# Side-chain changes in a minibinder against a Treponema YbjN domain protein

The target was a YbjN domain-containing protein from Treponema, possibly a single domain of it: MFLFSVFNAFAEDLQSSNISAKTLLKLLNSDYAGSAIIDEDGDIKIKDDGLSLYVEVDDKRDVLKFYAIWKKSDTISSARLFKILNQWNTDTIFTTVFSYEDCIYLNYFLCTDGGINSDNFNGTLDWLFSIMSGFDEYLEGEDAI

The starting design was a 72-residue minibinder: MDVSVLTPEEQEQFFAVLDAYRAGRLAEKSNKQARTALKLTSRALKSGLLSPEDQAELEAFSDALSDKVMPK

Here is the predicted structure of the unmutated complex.
Amino acid sequence: MFLFSVFNAFAEDLQSSNISAKTLLKLLNSDYAGSAIIDEDGDIKIKDDGLSLYVEVDDKRDVLKFYAIWKKSDTISSARLFKILNQWNTDTIFTTVFSYEDCIYLNYFLCTDGGINSDNFNGTLDWLFSIMSGFDEYLEGEDAI
Amino acid sequence: MDVSVLTPEEQEQFFAVLDAYRAGRLAEKSNKQARTALKLTSRALKSGLLSPEDQAELEAFSDALSDKVMPK
């Protein structure tokens, strides 16, 4: 008799009260574990192919905030930047992008009420790095960065 | 260092920024130069052609470039 039926049992559940930067760091698969650190703010910083993504644990609101930041071009006007970011938001789902001061941001929030699953966490990272790669190319092609 | 995955023109752009990084002068390079170098460094890191020592140096270079163009 199989202990976990025919289902792959590599996934790990983490209850909400046990979610922290340290426990999340331990859930990272091999694609991310080698490059990930906990930074000065207590956020997980994950680097893949030159792109940096941060994960903030917000236990007061029961969310994980995933975010990335690009330095804005010195030459793009605010009006043009707002238009290209709005177009991206219209054409894509999953993330929200916006500008604030000298930077451009990409955010995604994952609810942790009820806990999280390691496959869900790593799958979210896979999606976000793919989206970030596309956004980075979009911003470069529009001379926004 | 074996960066033969890059064209001669790409190697010129790459080494211009890497030399500045090695000299502690990365801040003197434009963000455009840093972004170009970041992409070229990523290709070099994925090539499988680097010695362990060169791999480690380019990983540190990539981190510095990323921090410049994707600051927290």

The site lay across the target's strands, around an acidic turn running from Asp48 to Gly50. The binder's second helix faced that turn and the target's helical residues Asp136 and Glu140, while its third helix passed over target Lys45 and Lys47. Its C-terminal tail ran alongside target Ile69 to Lys71 and ended near an aspartate cluster.

All structures here were computed, and every statement about binding is a prediction drawn from a modelled interface rather than a measurement. Each trial altered the best design so far, the incumbent.

## The acidic patches and the binder's tail

In trial 1, introducing S42A and P71E was predicted to lower binding sharply. Binder Ser42 had hydrogen-bonded to target Asp49, and Pro71 in the tail had rested against target Lys71. The variant could not be placed reliably. Losing the hydroxyl or the proline's stiffness could have been responsible.

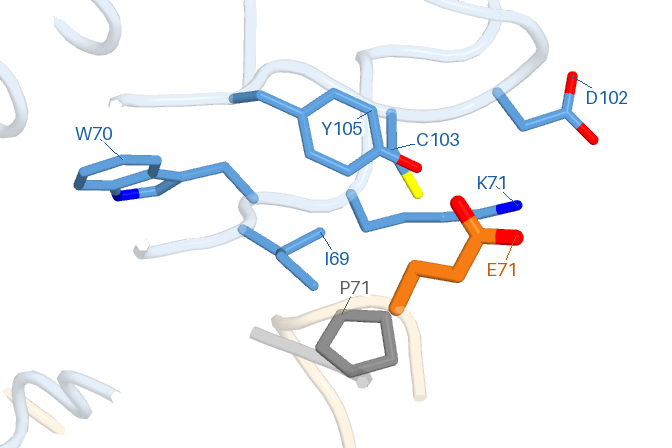
P71E laid onto the earlier design's pose, with the old side chain gray, the new one orange, and target residues including Ile69, Trp70 and Lys71 blue. In every panel, a dashed line is a polar contact in that particular model; some don't hold up in repeat predictions, and the text doesn't count them.

Trial 2, R35L with K72Y, seemed to hurt modelled binding badly. Binder Arg35 had paired with target Asp136 and Glu140. The binder's terminal Lys72 had formed salt bridges with target Asp39, Asp41 and Asp43 while lying against Tyr54 and Tyr67. Each change took a positive charge from an acidic patch, which may explain why no convincing complex emerged.

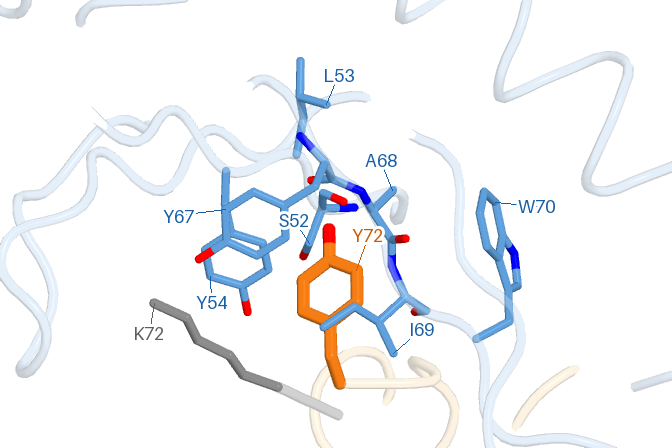
K72Y laid onto the earlier pose, near target Tyr54, Tyr67 and Ile69.

The K46Q and E59Q variant of trial 3 performed far worse than the incumbent in the prediction. Binder Lys46, on the second helix, had made a salt bridge with target Asp49, whereas Glu59, on the third, had only grazed target Lys47. The lysine's charge was the likelier loss, though the variant's placement was too uncertain to check.

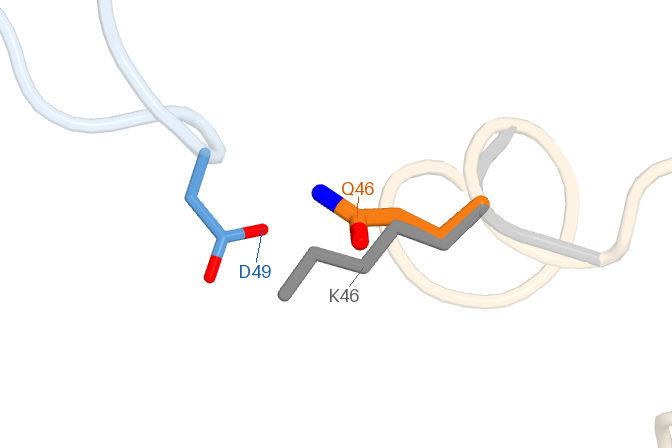
K46Q laid onto the earlier pose, beside target Asp49.

Versus the incumbent, trial 4's S42G and K72R variant was expected to be much the weaker binder. Binder Arg72 kept the contacts with the target's tyrosines, Asp41 and Asp43, but not Asp39. Binder Gly42 gave up the hydrogen bond to target Asp49 and may also have loosened its helix. New packing of binder Pro71 on target Trp70 apparently did not compensate.

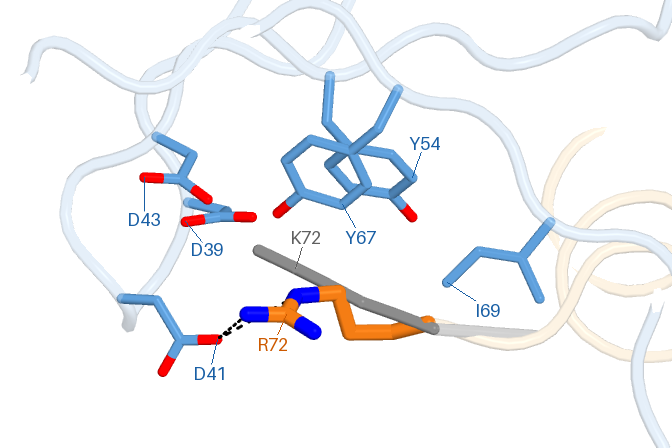
K72R among target Asp39, Asp41, Asp43, Tyr54 and Tyr67.

## The third helix and the target's strands

Trial 5 combined R35Y and S62P, for a large computed loss in affinity. Tyrosine could not reproduce binder Arg35's salt bridges. Binder Ser62 had hydrogen-bonded to target Lys47, and proline would both remove its hydroxyl and strain the helix. With no trustworthy pose, either explanation remained possible.

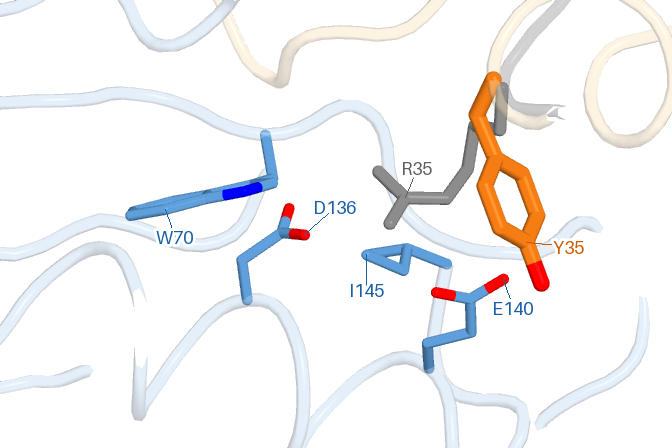
R35Y laid onto the earlier pose, with target Trp70, Asp136, Glu140 and Ile145.

Introducing E59A and K68V in trial 6 was predicted to leave binding about the same. Binder Ala59 lost a marginal touch on target Lys47, and binder Val68 brushed target Lys71 much as the lysine had. Neither original side chain appeared to contribute much. Although binder Met70 picked up packing on target Ser52, the starting design remained the incumbent.

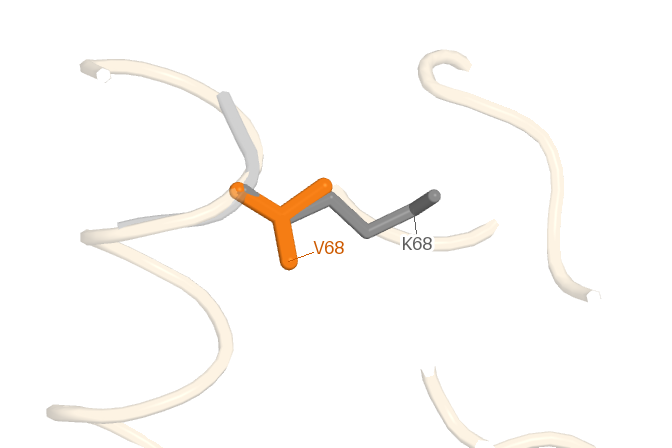
K68V, with no target residue near enough to be drawn.

In trial 7, D63Q with M70L appeared to damage predicted binding severely. Binder Asp63 had paired with target Lys47, and binder Met70 had nestled against target Leu51, Ile69 and Trp70. Glutamine lacks the charge, and branched leucine may fit poorly where flexible methionine lay, but the variant gave no dependable structure to distinguish these effects.

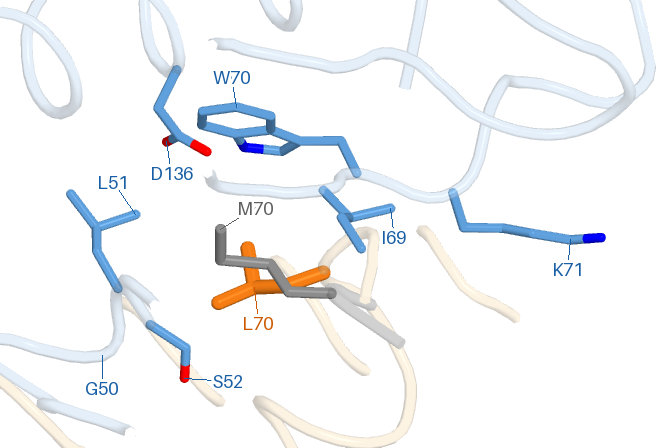
M70L laid onto the earlier pose, near target Leu51, Ile69 and Trp70.

## The surface around target Gly50 and the aspartate cluster

Trial 8's L38W and E59W variant performed better than the incumbent in the model. Binder Leu38 had touched only target Gly50, whereas Trp38 covered Lys47, Gly50, Leu51 and Ser52. Binder Trp59 lay against target Ser35 and Lys47, adding a backbone hydrogen bond with the latter. Nearby hydrogen bonds rearranged, and binder Lys46 gained a salt bridge to target Asp48.

Glycine leaves the backbone exposed and lysine has a long nonpolar stem, so broad rings plausibly suited this surface. Both changes were carried forward, their separate contributions unknown.

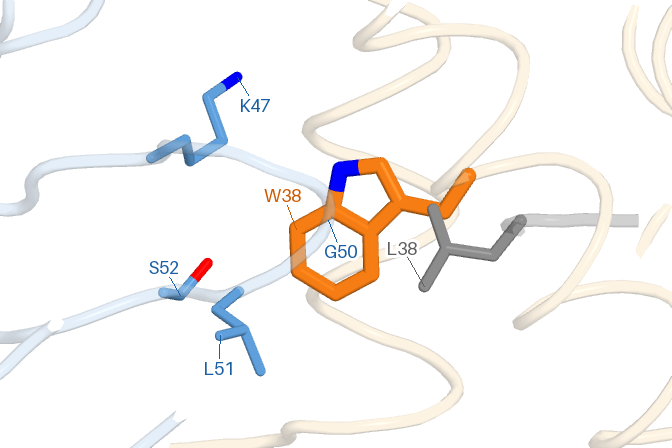
L38W against target Lys47, Gly50, Leu51 and Ser52.

Beside this new incumbent, the V69Q and K72M variant of trial 9 was predicted to bind far more weakly. Binder Val69 had shared a main-chain hydrogen bond with target Lys71, which glutamine could in principle retain. Methionine, however, offered the target's aspartates no charge. That made K72M the stronger suspect, although the variant found no reliable placement.

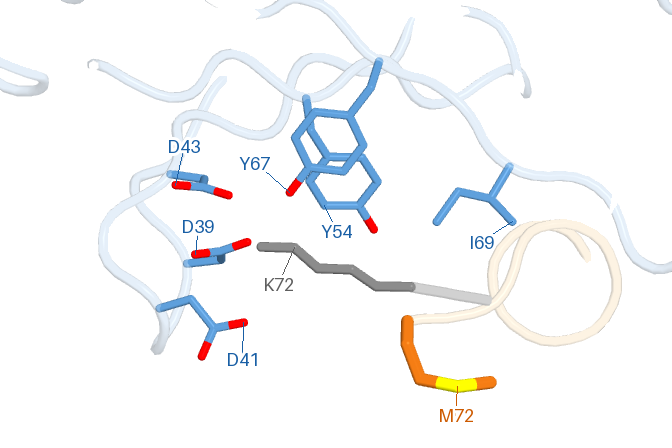
K72M with target Asp39, Asp41, Asp43, Tyr54 and Tyr67.

Trial 10 paired K29V with W38F and gave a computed gain in affinity. Binder position 29, in a loop, made no lasting target contact before or after. Binder Phe38 kept the packing on target Lys47, Gly50 and Leu51 but lost Ser52. The smaller ring may have fitted more comfortably, yet the contacts did not explain the gain. Both changes entered the incumbent.

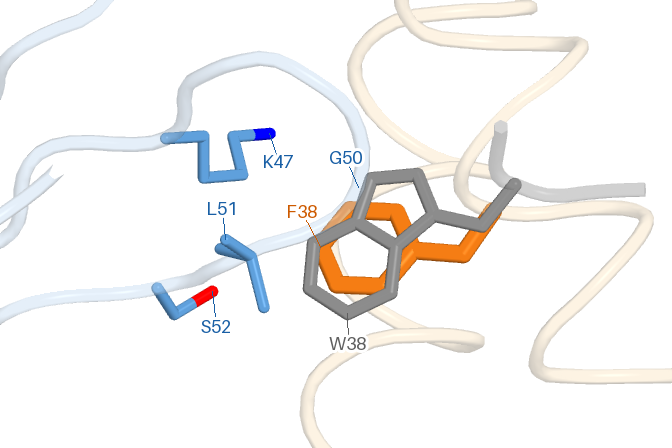
W38F beside target Lys47, Gly50, Leu51 and Ser52.

Introducing F38L and W59E in trial 11 was expected to lower binding greatly. With these starting residues restored, binder Leu38 again reached only target Gly50, and binder Glu59 made no persistent contact. Binder Asp63 and Ser66 also lost their hold on target Lys45, suggesting that aromatic packing had helped seat the neighbouring polar groups.

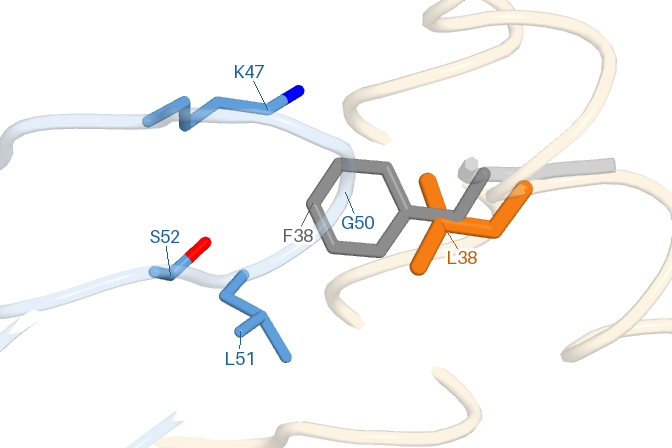
F38L with target Lys47, Gly50, Leu51 and Ser52.

## The turn at target Asp48 and Asp49

Trial 12, K46R with S66G, seemed very harmful to modelled binding. Binder Lys46 had bridged target Asp48 and Asp49, but arginine engaged only Asp49. Binder Gly66 lost the serine's hydrogen bonds to target Lys45 and Ser52, and the backbone bond between binder Trp59 and target Lys47 also disappeared. Either change could have been costly.

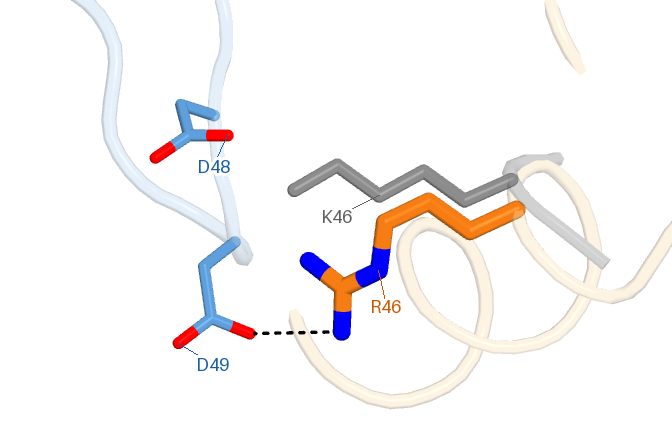
K46R beside target Asp48 and Asp49.

The F38W and K46M variant of trial 13 fared far worse than the incumbent in the prediction. Binder Phe38's packing and Lys46's salt bridges were both at stake, and no credible pose resulted. Since tryptophan at 38 had been accommodated earlier, removing the charge facing the acidic turn was the more plausible cause, echoing trial 3.

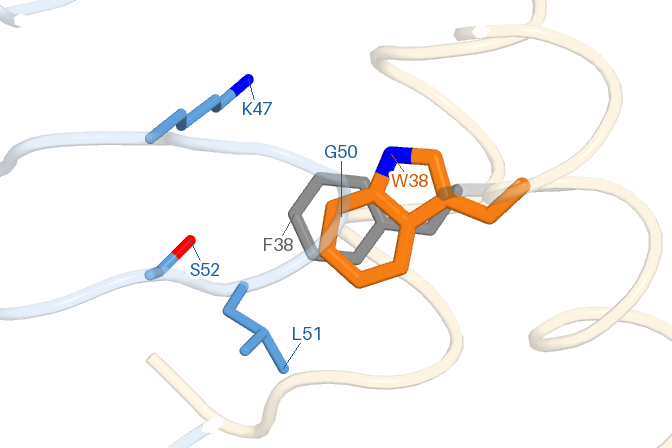
F38W near target Lys47, Gly50, Leu51 and Ser52.

## The tail and the edges of the site

Versus the incumbent, trial 14's K68E and K72G variant was predicted to be the weaker binder. Binder position 68 still only skimmed target Lys71. Binder Gly72 lost the salt bridges to the target's aspartate cluster and the hydrogen bond to its Tyr67, which probably accounted for the decline. The penalty was milder than in the other trials altering Lys72, though their accompanying changes differed.

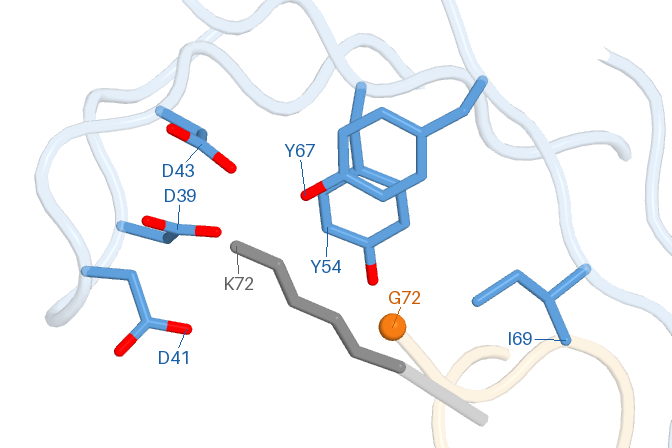
K72G among target Asp39, Asp41, Asp43, Tyr54 and Tyr67.

Trial 15 brought W59E and D67E, with essentially no change in computed affinity. This time binder Glu59 formed a salt bridge with target Lys47, perhaps offsetting the lost ring, while binder positions 63 and 67 both lost theirs with target Lys45. The comparison with trial 11 suggested, without isolating it, that the ring at 38 mattered more than the one at 59. The incumbent stayed.

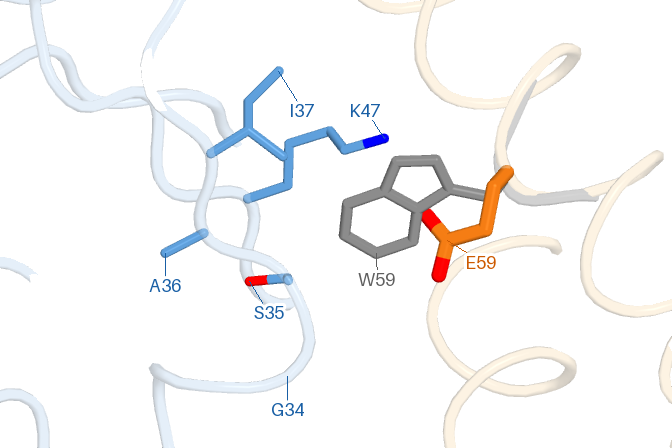
W59E near target Ser35, Ile37 and Lys47.

Introducing K46R and P71V in trial 16 was predicted to reduce binding steeply. Binder Arg46 again failed to span the turn, now pairing only with target Asp48. Binder Val71 touched target Ile69 as well as Lys71, but the tail lost Val69's main-chain hydrogen bond and some packing by Met70 and Lys72. Proline may have held that segment in shape.

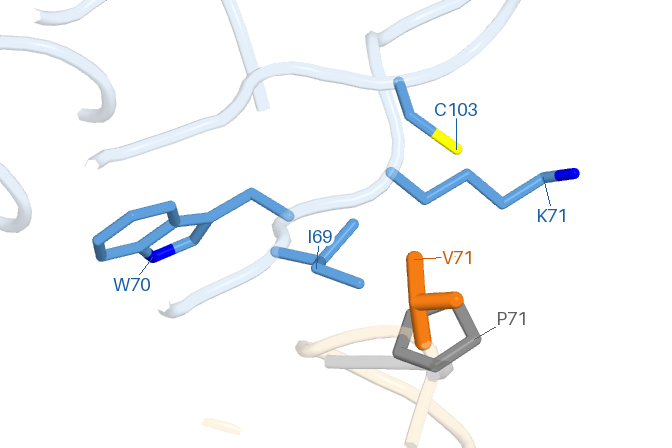
P71V with target Ile69, Trp70, Lys71 and Cys103.

## The whole interface

The best design came from trial 10, carried K29V, L38F and E59W, and was predicted to bind far better than the start: MDVSVLTPEEQEQFFAVLDAYRAGRLAEVSNKQARTAFKLTSRALKSGLLSPEDQAELWAFSDALSDKVMPK

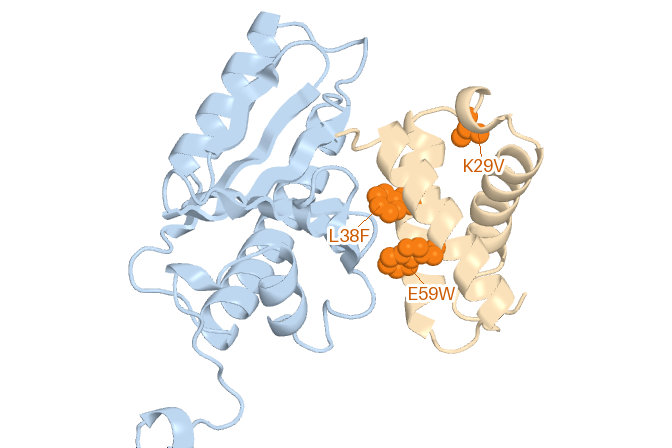
The final complex, with the target pale blue, the binder pale orange, and side chains that differ from the start as orange spheres.

The predictions favored an aromatic ring at binder position 38, lying over target Lys47, Gly50 and Leu51, with phenylalanine in the best design. They also favored lysines at binder positions 46 and 72, facing the acidic turn and the aspartate cluster, where even arginine made less complete contacts. Binder positions 59, 67 and 68 looked more forgiving.

Because changes always came in pairs, these assignments remain inferences. On that footing, the models favored keeping the binder's basic Arg35, its small hydrogen-bonding serines at 42, 62 and 66, its acidic Asp63 against the target's lysines, and its nonpolar Val69, Met70 and Pro71 along the strand. They argued against removing positive charge opposite the acidic patches, placing glycine or proline in the contacting helices, and reshaping the tail.